Q: What surface does this antibody Fv cover on its target, an archaeal ArsR family transcriptional regulator?

Target: MENRRIIEDILSKSSLRVIRALALNPLATKYTISKITSLKHRDVTRALAKLHEYNIIVEIKGTYNRYKLNYENRIVNRLLRFLEDVGYI

Starting design: VH: EVQLQQSGAELVKPGASVKLSCKASGYDFTSYKMYWVKQRPGQGPEWIGEIKPSNGVTKFNEKFKSKATLTVDKSSSTAYIQLSSLTSEDSAVYYCSSSDRSSIRDFEQDYWGQGTTLTVSS VL: DVVMTQTPKFLLVSAGDRVTITCKASQSVIAALAWYQQKPGQSPKLLIYYVNIRYTGVPDRFTGSGYGTDFTFTISAVQAEDLAVYFCQQGFDSPYTFGGGTKLEIK

Predicted complex (target, then binder):
């Protein structure tokens, strides 16, 4: 996967808010993510779909789907350390 | 239902090599990583490394990279650790372990073998 | 490597006491932290993952909290069957290191 394209796509406002929400609230539902981020349901859905496509998150199927960050992805690992270092998380 | 059955205790001389086995049952062996852990008395466990049974790809704690070799035999659902150039420092209980087959947990080691005691003695 | 420093190393308590064990990480592991129980002569057993989520069948007297580098494991009212060694483990960055353990004994 071309990392430059991934970085450009996941550093959007909506994607970063979703990433932060999942760092602080593992296994969150879409509803919880929407509440934490103040994003509309449509924007959360679009961000989750993009993050899932790039293997930034894992979707856990159930009555209500839950989401977690994919720590095995080095992009996720390094991004979270950076975001914490600069005080975003 | 899930079982990790490890091979029996080993008493070996310094300088030798040993190969320990871990037979898995009760789940799809190729779907989940197998982990290996070393535990000496009075010390915390040490994560040695992991192997992905589907393709044999490994990841190691650098401390163990030259000491341990991880392999699998998919046809028998068995994982192996080979320890080389044994010294008294290698005397420990060795565990195999695997994560829950659910996608909820990734690194957490839900299922553990009973452990194999390795004693390296002159 | 992320070093997990676990304290205390040893506790002797009475049944019904509250027990607190801490783990400190040398660098942030976000929420990728698990706690294990190892009873004498047994393999480790997972108790808590993602800091505070109890594994199936784990009694609610076992709780966890923390984030980043500072994590706490608590037994609210210790029972005789809780005699064990307890370990934390981080899962954020390989190698997935363990704490040194806390031996819990009950009078």
């Amino acid at each position: 996967m071309e990392n430059r394209r991934i970085i450009e796509d996941i550093l959007s406002k909506s994607s970063l808010r979703v990433i932060r929400a999942l760092a602080l609230n593992p296994l969150a539902t879409k509803y919880t993510i929407s509440k934490i981020t103040s994003l509309k349901h449509r924007d959360v859905t679009r961000a989750l779909a993009k993050l899932h496509e790039y293997n930034i998150i894992v979707e856990i199927k159930g009555t209500y789907n839950r989401y977690k960050l994919n720590y095995e992805n080095r992009i996720v690992n390094r991004l979270l350390r950076f975001l914490e270092d600069v005080g975003y998380i | 239902e899930v079982q990790l059955q490890q091979s029996g205790a080993e008493l070996v001389k310094p300088g030798a090599s040993v190969k320990l086995s871990c037979k898995a049952s009760g789940y799809d062996f190729t779907s989940y990583k197998m982990y290996w852990v070393k535990q000496r008395p009075g010390q915390g466990p040490e994560w040695i490394g992991e192997i992905k049974p589907s393709n044999g790809v490994t990841k190691f704690n650098e401390k163990f990279k030259s000491k341990a070799t991880l392999t699998v035999d998919k046809s028998s659902s068995t994982a192996y650790i080979q320890l080389s150039s044994l010294t008294s420092e290698d005397s420990a209980v060795y565990y195999c372990s695997s994560s829950d087959r659910s996608s909820i947990r990734d690194f957490e080691q839900d299922y553990w073998g009973q452990g194999t005691t390795l004693t390296v003695s002159s | 490597d992320v070093v997990m420093t676990q304290t205390p190393k040893f506790l002797l308590v009475s049944a019904g006491d509250r027990v607190t064990i801490t783990c400190k990480a040398s660098q942030s592991v976000i929420a990728a932290l698990a706690w294990y129980q190892q009873k004498p002569g047994q393999s480790p057993k997972l108790l808590i993952y993602y800091v505070n989520i109890r594994y199936t069948g784990v009694p609610d007297r076992f709780t966890g909290s923390g984030y980043g580098t500072d994590f706490t494991f608590t037994i609210s009212a210790v029972q005789a069957e809780d005699l064990a060694v307890y370990f934390c483990q981080q899962g954020f960055d390989s190698p997935y290191t363990f704490g040194g353990g806390t031996k819990l004994e009950i009078k």

A: It covers a patch of helices, loops and strands, mixing hydrophobic and charged side chains. Every structure and binding effect here comes from computation rather than experiment. Numbering runs sequentially along each chain. Binder residues are marked heavy or light, and the others are the target's.

Q: What does light p.Ser28Asp in CDR-L1 do?

A: It is predicted to weaken binding greatly. Light Ser28 hydrogen-bonds to Glu84 and, through its backbone, to Arg81. The variant has no reliable pose, but aspartate plausibly repels Glu84. The starting design remains the current lead.

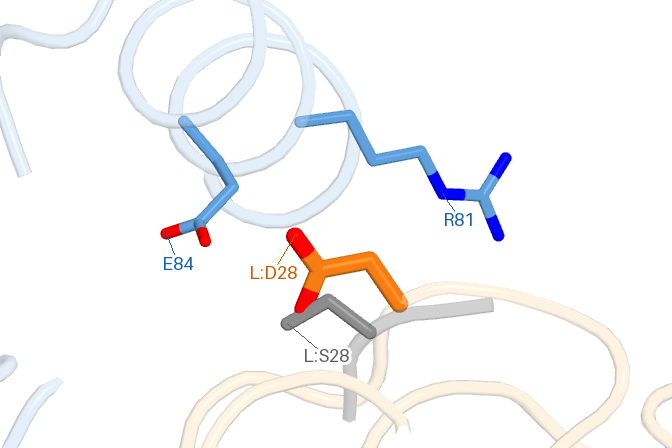
Light p.Ser28Asp with Arg81 and Glu84, showing the old side chain in gray, the new in orange and target residues in blue. Here and below, any dashes link polar atoms that lie close in one sampled model; some don't hold up in repeat predictions, and the text doesn't count them.

Q: And light p.Tyr50Lys in CDR-L2?

A: This is predicted to diminish binding sharply. Light Tyr50 rests against Pro26 and Leu27. The variant cannot be placed confidently, though a flexible, charged lysine seems a poor substitute for a ring on that nonpolar surface.

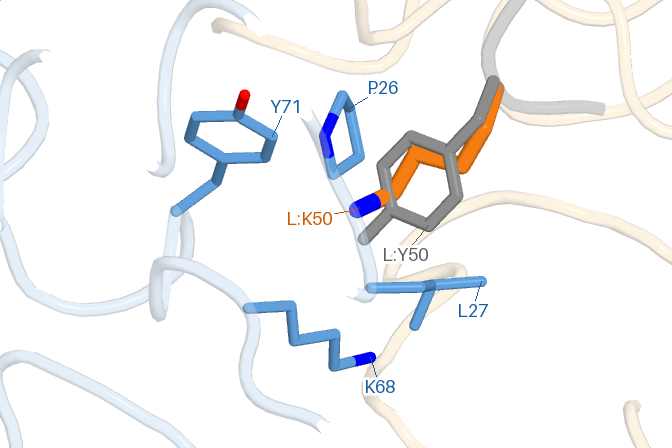
Light p.Tyr50Lys, overlaid on the earlier pose, with Pro26, Leu27, Lys68 and Tyr71.

Q: How does light p.Ile30Phe in CDR-L1 fare?

A: It is predicted to strengthen binding and becomes the current lead. Isoleucine touches Ala23, whereas phenylalanine lies against Leu80 and Glu84, probably burying more surface. Light Tyr67, in the framework, leaves Ile89 to contact Ala23 and hydrogen-bond to its backbone.

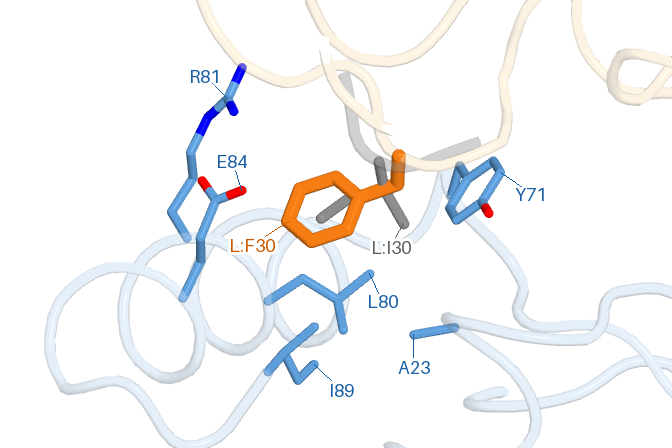
Light p.Ile30Phe with Ala23, Leu80, Glu84 and Ile89.

Q: What about heavy p.Ile104Val/light p.Phe30His, in CDR-H3 and CDR-L1?

A: The pair is predicted to weaken binding greatly. Valine contacts Leu27 and Ile60 but lacks isoleucine's backbone hydrogen bond to Lys68. Histidine still meets Leu80 and Glu84, though it is more polar. Light Ala31 loses Pro26, and light Tyr67 loses Ala23. Either edit could be responsible.

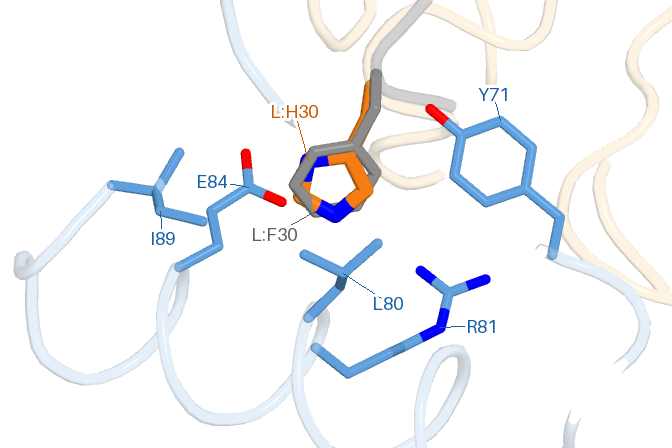
Light p.Phe30His with Leu80, Glu84 and Ile89.

Q: What comes of heavy p.Phe107Tyr in CDR-H3?

A: Predicted binding is essentially unchanged, so the current lead stays. Neither ring makes lasting contact with the target. Heavy Ile104's bond to Lys68 and light Tyr67's packing against Ala23 disappear at no evident cost.

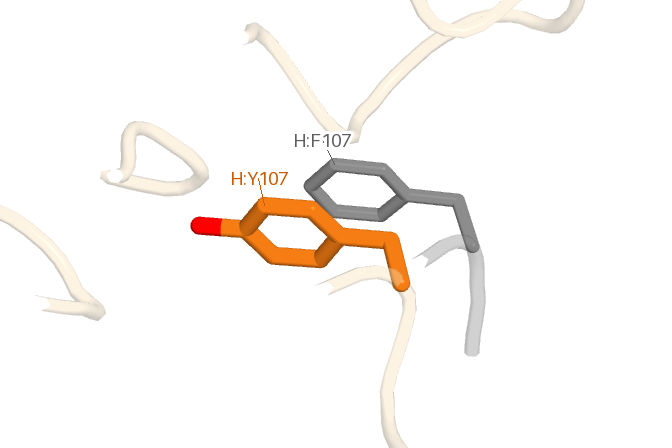
Heavy p.Phe107Tyr, with no target residue near enough to draw.

Q: And heavy p.Ile104Glu/light p.Asp93Glu, in CDR-H3 and CDR-L3?

A: This candidate is predicted to boost binding, and both edits carry forward. Heavy Glu104 only grazes Ile60, giving up isoleucine's packing there and its backbone bond to Lys68. Light Glu93 keeps the Arg81 salt bridge but loses a hydrogen bond to Asn77. These contacts do not explain the gain, and neither edit can be credited alone.

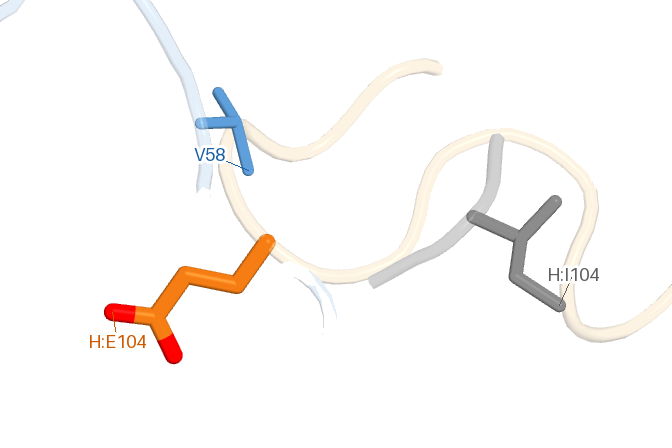
Heavy p.Ile104Glu with Val58, the old binder overlaid on the new pose.

Q: What does light p.Ala32Val in CDR-L1 do?

A: It is predicted to strengthen binding and joins the current lead. Both residues sit against Tyr71, and valine's extra methyl groups probably fill the space beside that ring better. Light Tyr67 stops packing against Ala23.

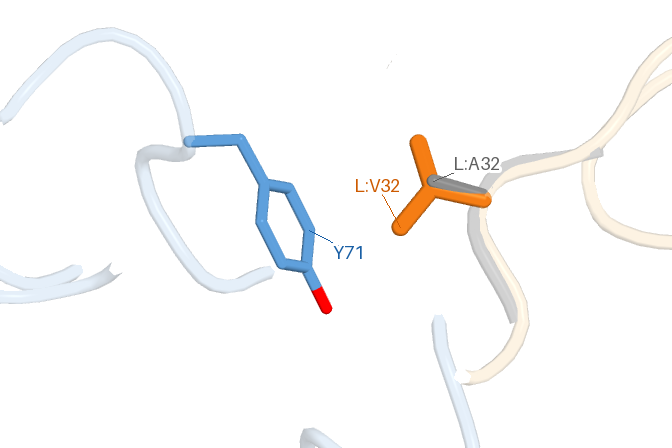
Light p.Ala32Val with Tyr71.

Q: How about heavy p.Asp106Asn/light p.Phe92Tyr, in CDR-H3 and CDR-L3?

A: Together they are predicted to diminish binding. Neutral asparagine forfeits the salt bridge to Lys68, and light Glu93 loses its bridge to Arg81. Tyrosine keeps phenylalanine's contacts with Tyr71, Asn77, Leu80 and Arg81, adding a hydrogen bond to Asn77's backbone. The lost charge pairs are a plausible cause, but the edits are not separated.

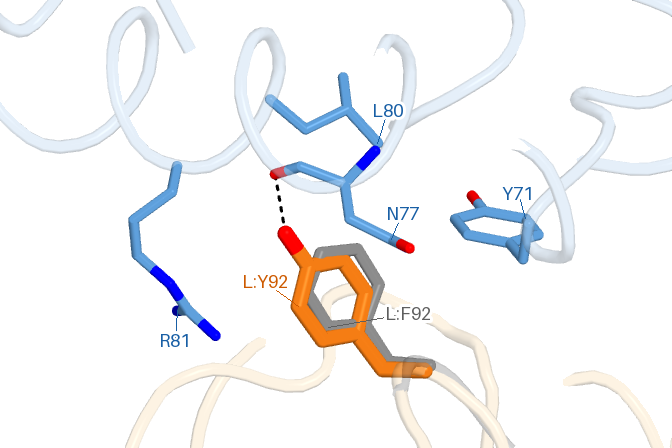
Light p.Phe92Tyr with Tyr71, Asn77, Leu80 and Arg81.

Q: And light p.Phe30Asp?

A: It is predicted to weaken binding severely. In the current lead, light Phe30 covers Leu80, Glu84 and Ile89. No dependable pose emerges for aspartate, which would presumably leave the hydrophobic residues exposed and repel Glu84.

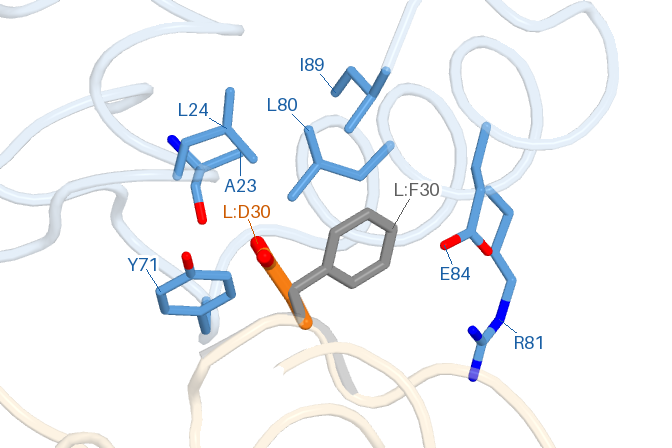
Light p.Phe30Asp, overlaid on the earlier pose, with Leu80, Glu84 and Ile89.

Q: What happens with light p.Phe92Arg?

A: Arginine is predicted to diminish binding greatly. It hydrogen-bonds to Asn77 but loses the ring's broad packing and brings positive charge close to Arg81. Light Gln27's packing and light Ser28's backbone bond to Arg81 also go, suggesting disruption around that residue.

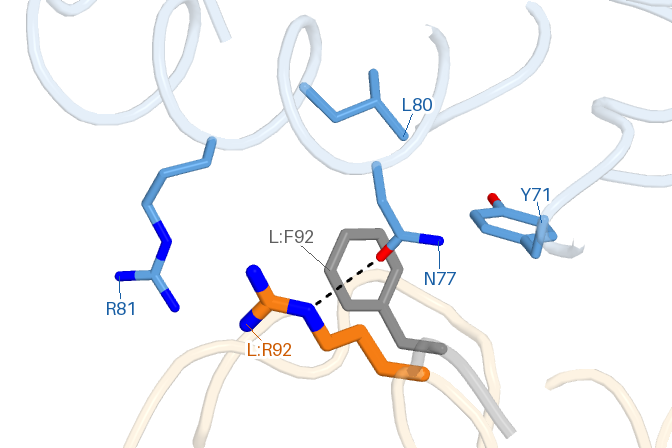
Light p.Phe92Arg with Tyr71, Asn77, Leu80 and Arg81.

Q: What about heavy p.Glu104Ser/light p.Val32Ala?

A: This candidate is predicted to weaken binding. As modelled in the current lead, heavy Glu104 contacts Leu27, forms a salt bridge with Arg66 and bonds through its backbone to Lys68. Serine merely brushes Ile60. Alanine still touches Tyr71, but undoing the earlier valine gain could itself account for the decline.

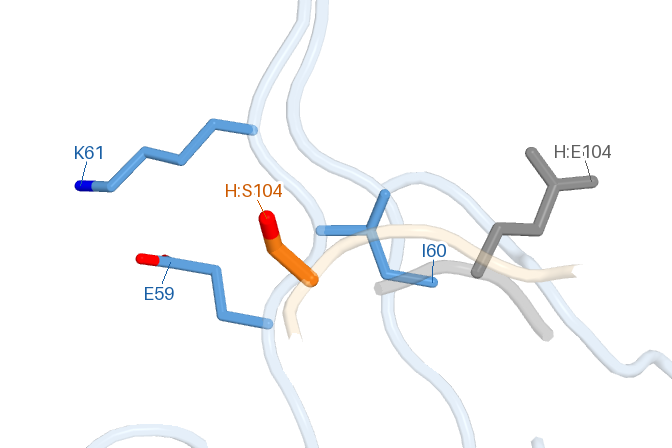
Heavy p.Glu104Ser with Glu59, Ile60 and Lys61, the old binder overlaid on the new pose.

Q: And light p.Val32Phe?

A: It is predicted to diminish binding substantially. Phenylalanine also meets Tyr71, but light Phe92 loses its backbone hydrogen bond to Asn77. The site appears to have room for valine, while a ring may crowd its neighbors.

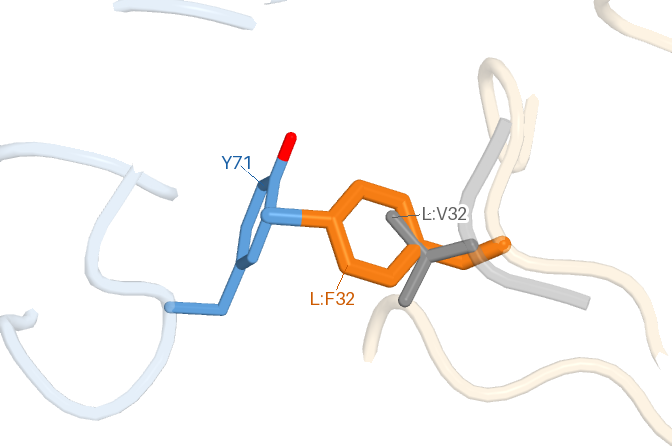
Light p.Val32Phe with Tyr71.

Q: What does heavy p.Ser103Asp in CDR-H3 do?

A: It leaves predicted binding about level and is not kept. Both residues hydrogen-bond to Lys68 through their backbone, so the side chain probably matters little.

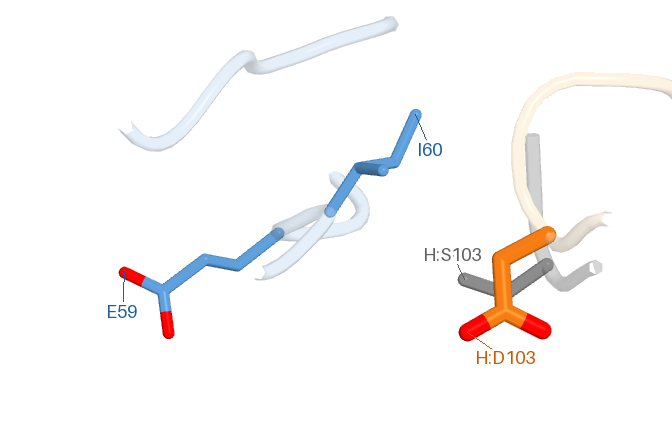
Heavy p.Ser103Asp with Glu59 and Ile60.

Q: How does heavy p.Lys52Tyr/light p.Gly91Leu, in CDR-H2 and CDR-L3, fare?

A: No appreciable change in binding is predicted, and the current lead stands. Lysine only skims Glu72, and tyrosine finds no stable partner. Glycine and leucine alike hardly reach Tyr71. Light Tyr50 gains a hydrogen bond to Lys68 without evident benefit.

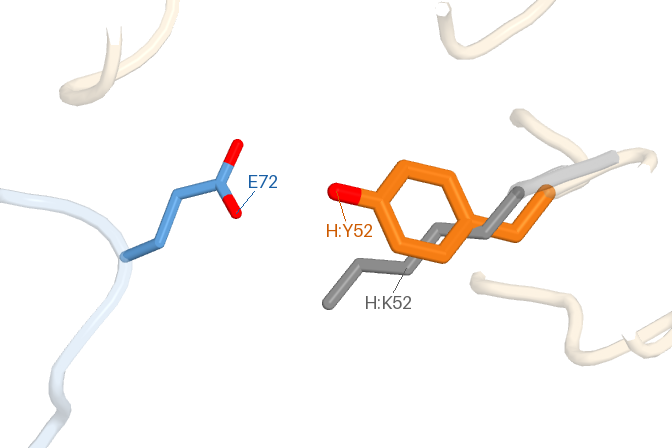
Heavy p.Lys52Tyr with Glu72.

Q: And light p.Phe30Tyr/light p.Tyr50Arg?

A: These edits are predicted to weaken binding greatly. Light Tyr30 hydrogen-bonds to Glu84 and Leu80's backbone but stops packing against Glu84 and Ile89. Light Arg50 trades packing against Pro26, Leu27 and Lys68 for a bond to Pro26's backbone, and its charge lies near Lys68. The new hydrogen bonds apparently fail to compensate, though the blame cannot be divided.

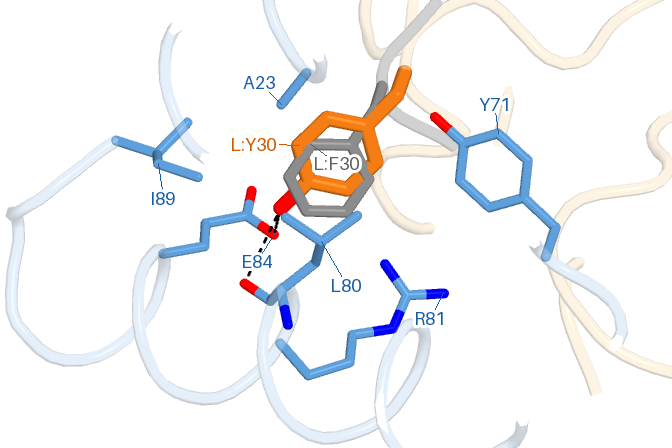
Light p.Phe30Tyr with Leu80, Glu84 and Ile89.

Q: What about heavy p.Asp106Glu/light p.Tyr50Asn?

A: The combination is predicted to diminish binding sharply. Glutamate preserves the Lys68 salt bridge and adds packing there. The smaller asparagine keeps Pro26 but loses Leu27 and Lys68. That makes the missing ring the likelier cause, although it is not isolated here.

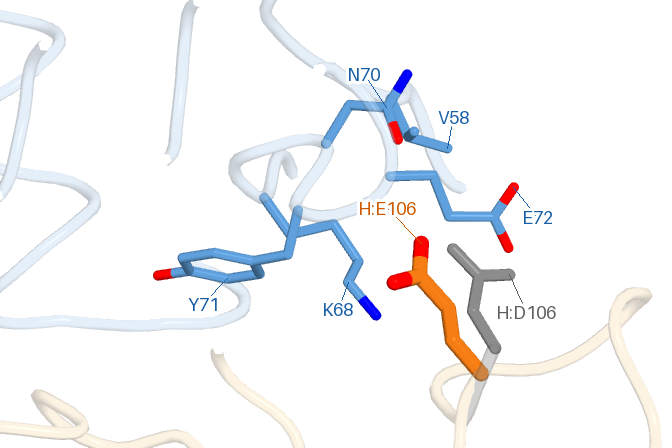
Heavy p.Asp106Glu with Lys68, Tyr71 and Glu72.

Q: And heavy p.Ser103Ala?

A: Predicted binding holds roughly steady, so the edit is left out. The backbone bond to Lys68 survives, as with aspartate, and heavy Glu104 picks up contact with Ile60.

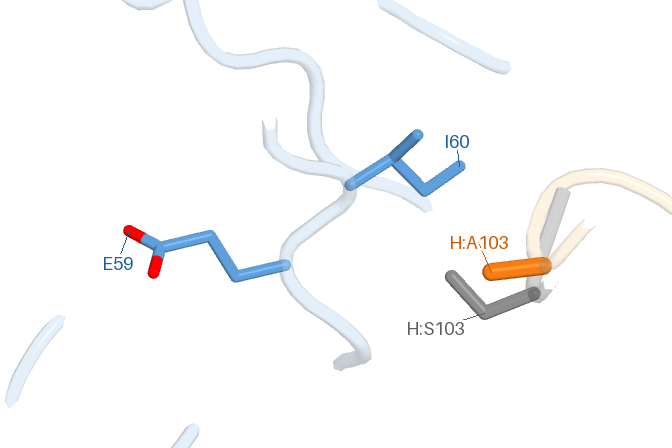
Heavy p.Ser103Ala with Glu59 and Ile60.

Q: What does light p.Phe30Arg do?

A: It is predicted to weaken binding greatly. Arginine forms a salt bridge with Glu84 and contacts Tyr71 and Leu80, but loses Ile89, and the binder shifts. The heavy Lys33–Glu72 and heavy Asp106–Lys68 salt bridges break, while heavy Glu104 approaches the like-charged Glu72. The local gain seems to come at the heavy chain's expense.

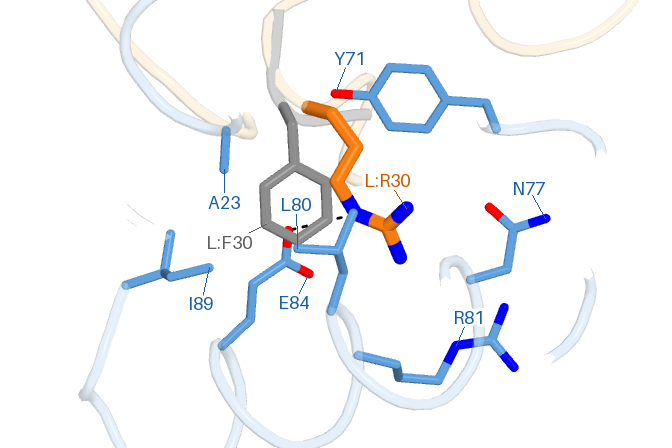
Light p.Phe30Arg with Tyr71, Leu80, Glu84 and Ile89.

Q: Which design comes out best overall?

A: It is the one carrying heavy p.Ile104Glu/light p.Ile30Phe/light p.Ala32Val/light p.Asp93Glu. Its interface is modelled with confidence, and it is predicted to bind far more strongly than the starting design.

Final design: VH: EVQLQQSGAELVKPGASVKLSCKASGYDFTSYKMYWVKQRPGQGPEWIGEIKPSNGVTKFNEKFKSKATLTVDKSSSTAYIQLSSLTSEDSAVYYCSSSDRSSERDFEQDYWGQGTTLTVSS VL: DVVMTQTPKFLLVSAGDRVTITCKASQSVFAVLAWYQQKPGQSPKLLIYYVNIRYTGVPDRFTGSGYGTDFTFTISAVQAEDLAVYFCQQGFESPYTFGGGTKLEIK

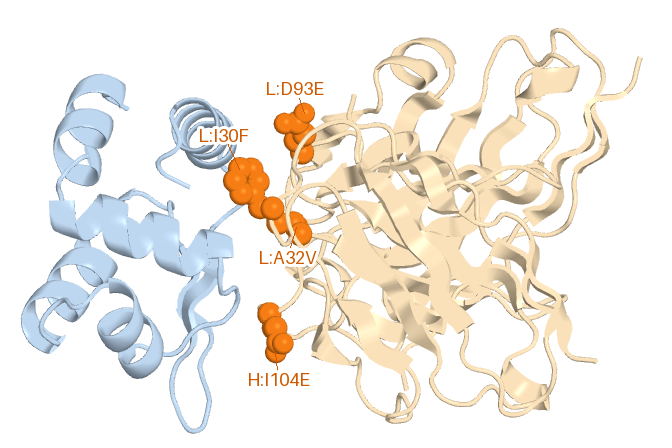
The final complex, with the target pale blue, the binder pale orange and side chains that differ from the start as orange spheres.

Q: What does this target want from a binder?

A: The predictions favor three aromatic anchors: light Phe30 over Leu80, Glu84 and Ile89; light Tyr50 against Pro26, Leu27 and Lys68; and light Phe92 among Tyr71, Asn77, Leu80 and Arg81. They also favor a modest hydrophobic side chain, valine, at light position 32, and a neutral hydrogen-bonding serine at light 28.

Around these, the favored design pairs opposite charges: heavy Lys33 with Glu72, heavy Glu104 with Arg66, heavy Asp106 with Lys68 and light Glu93 with Arg81, although their individual contributions are not isolated. Heavy positions 103 and 107 appear tolerant of the substitutions tried.

The predictions argue against replacing the aromatic anchors with charged residues, putting a bulky ring at light 32, or placing like charges beside Glu84, Arg81 or Lys68.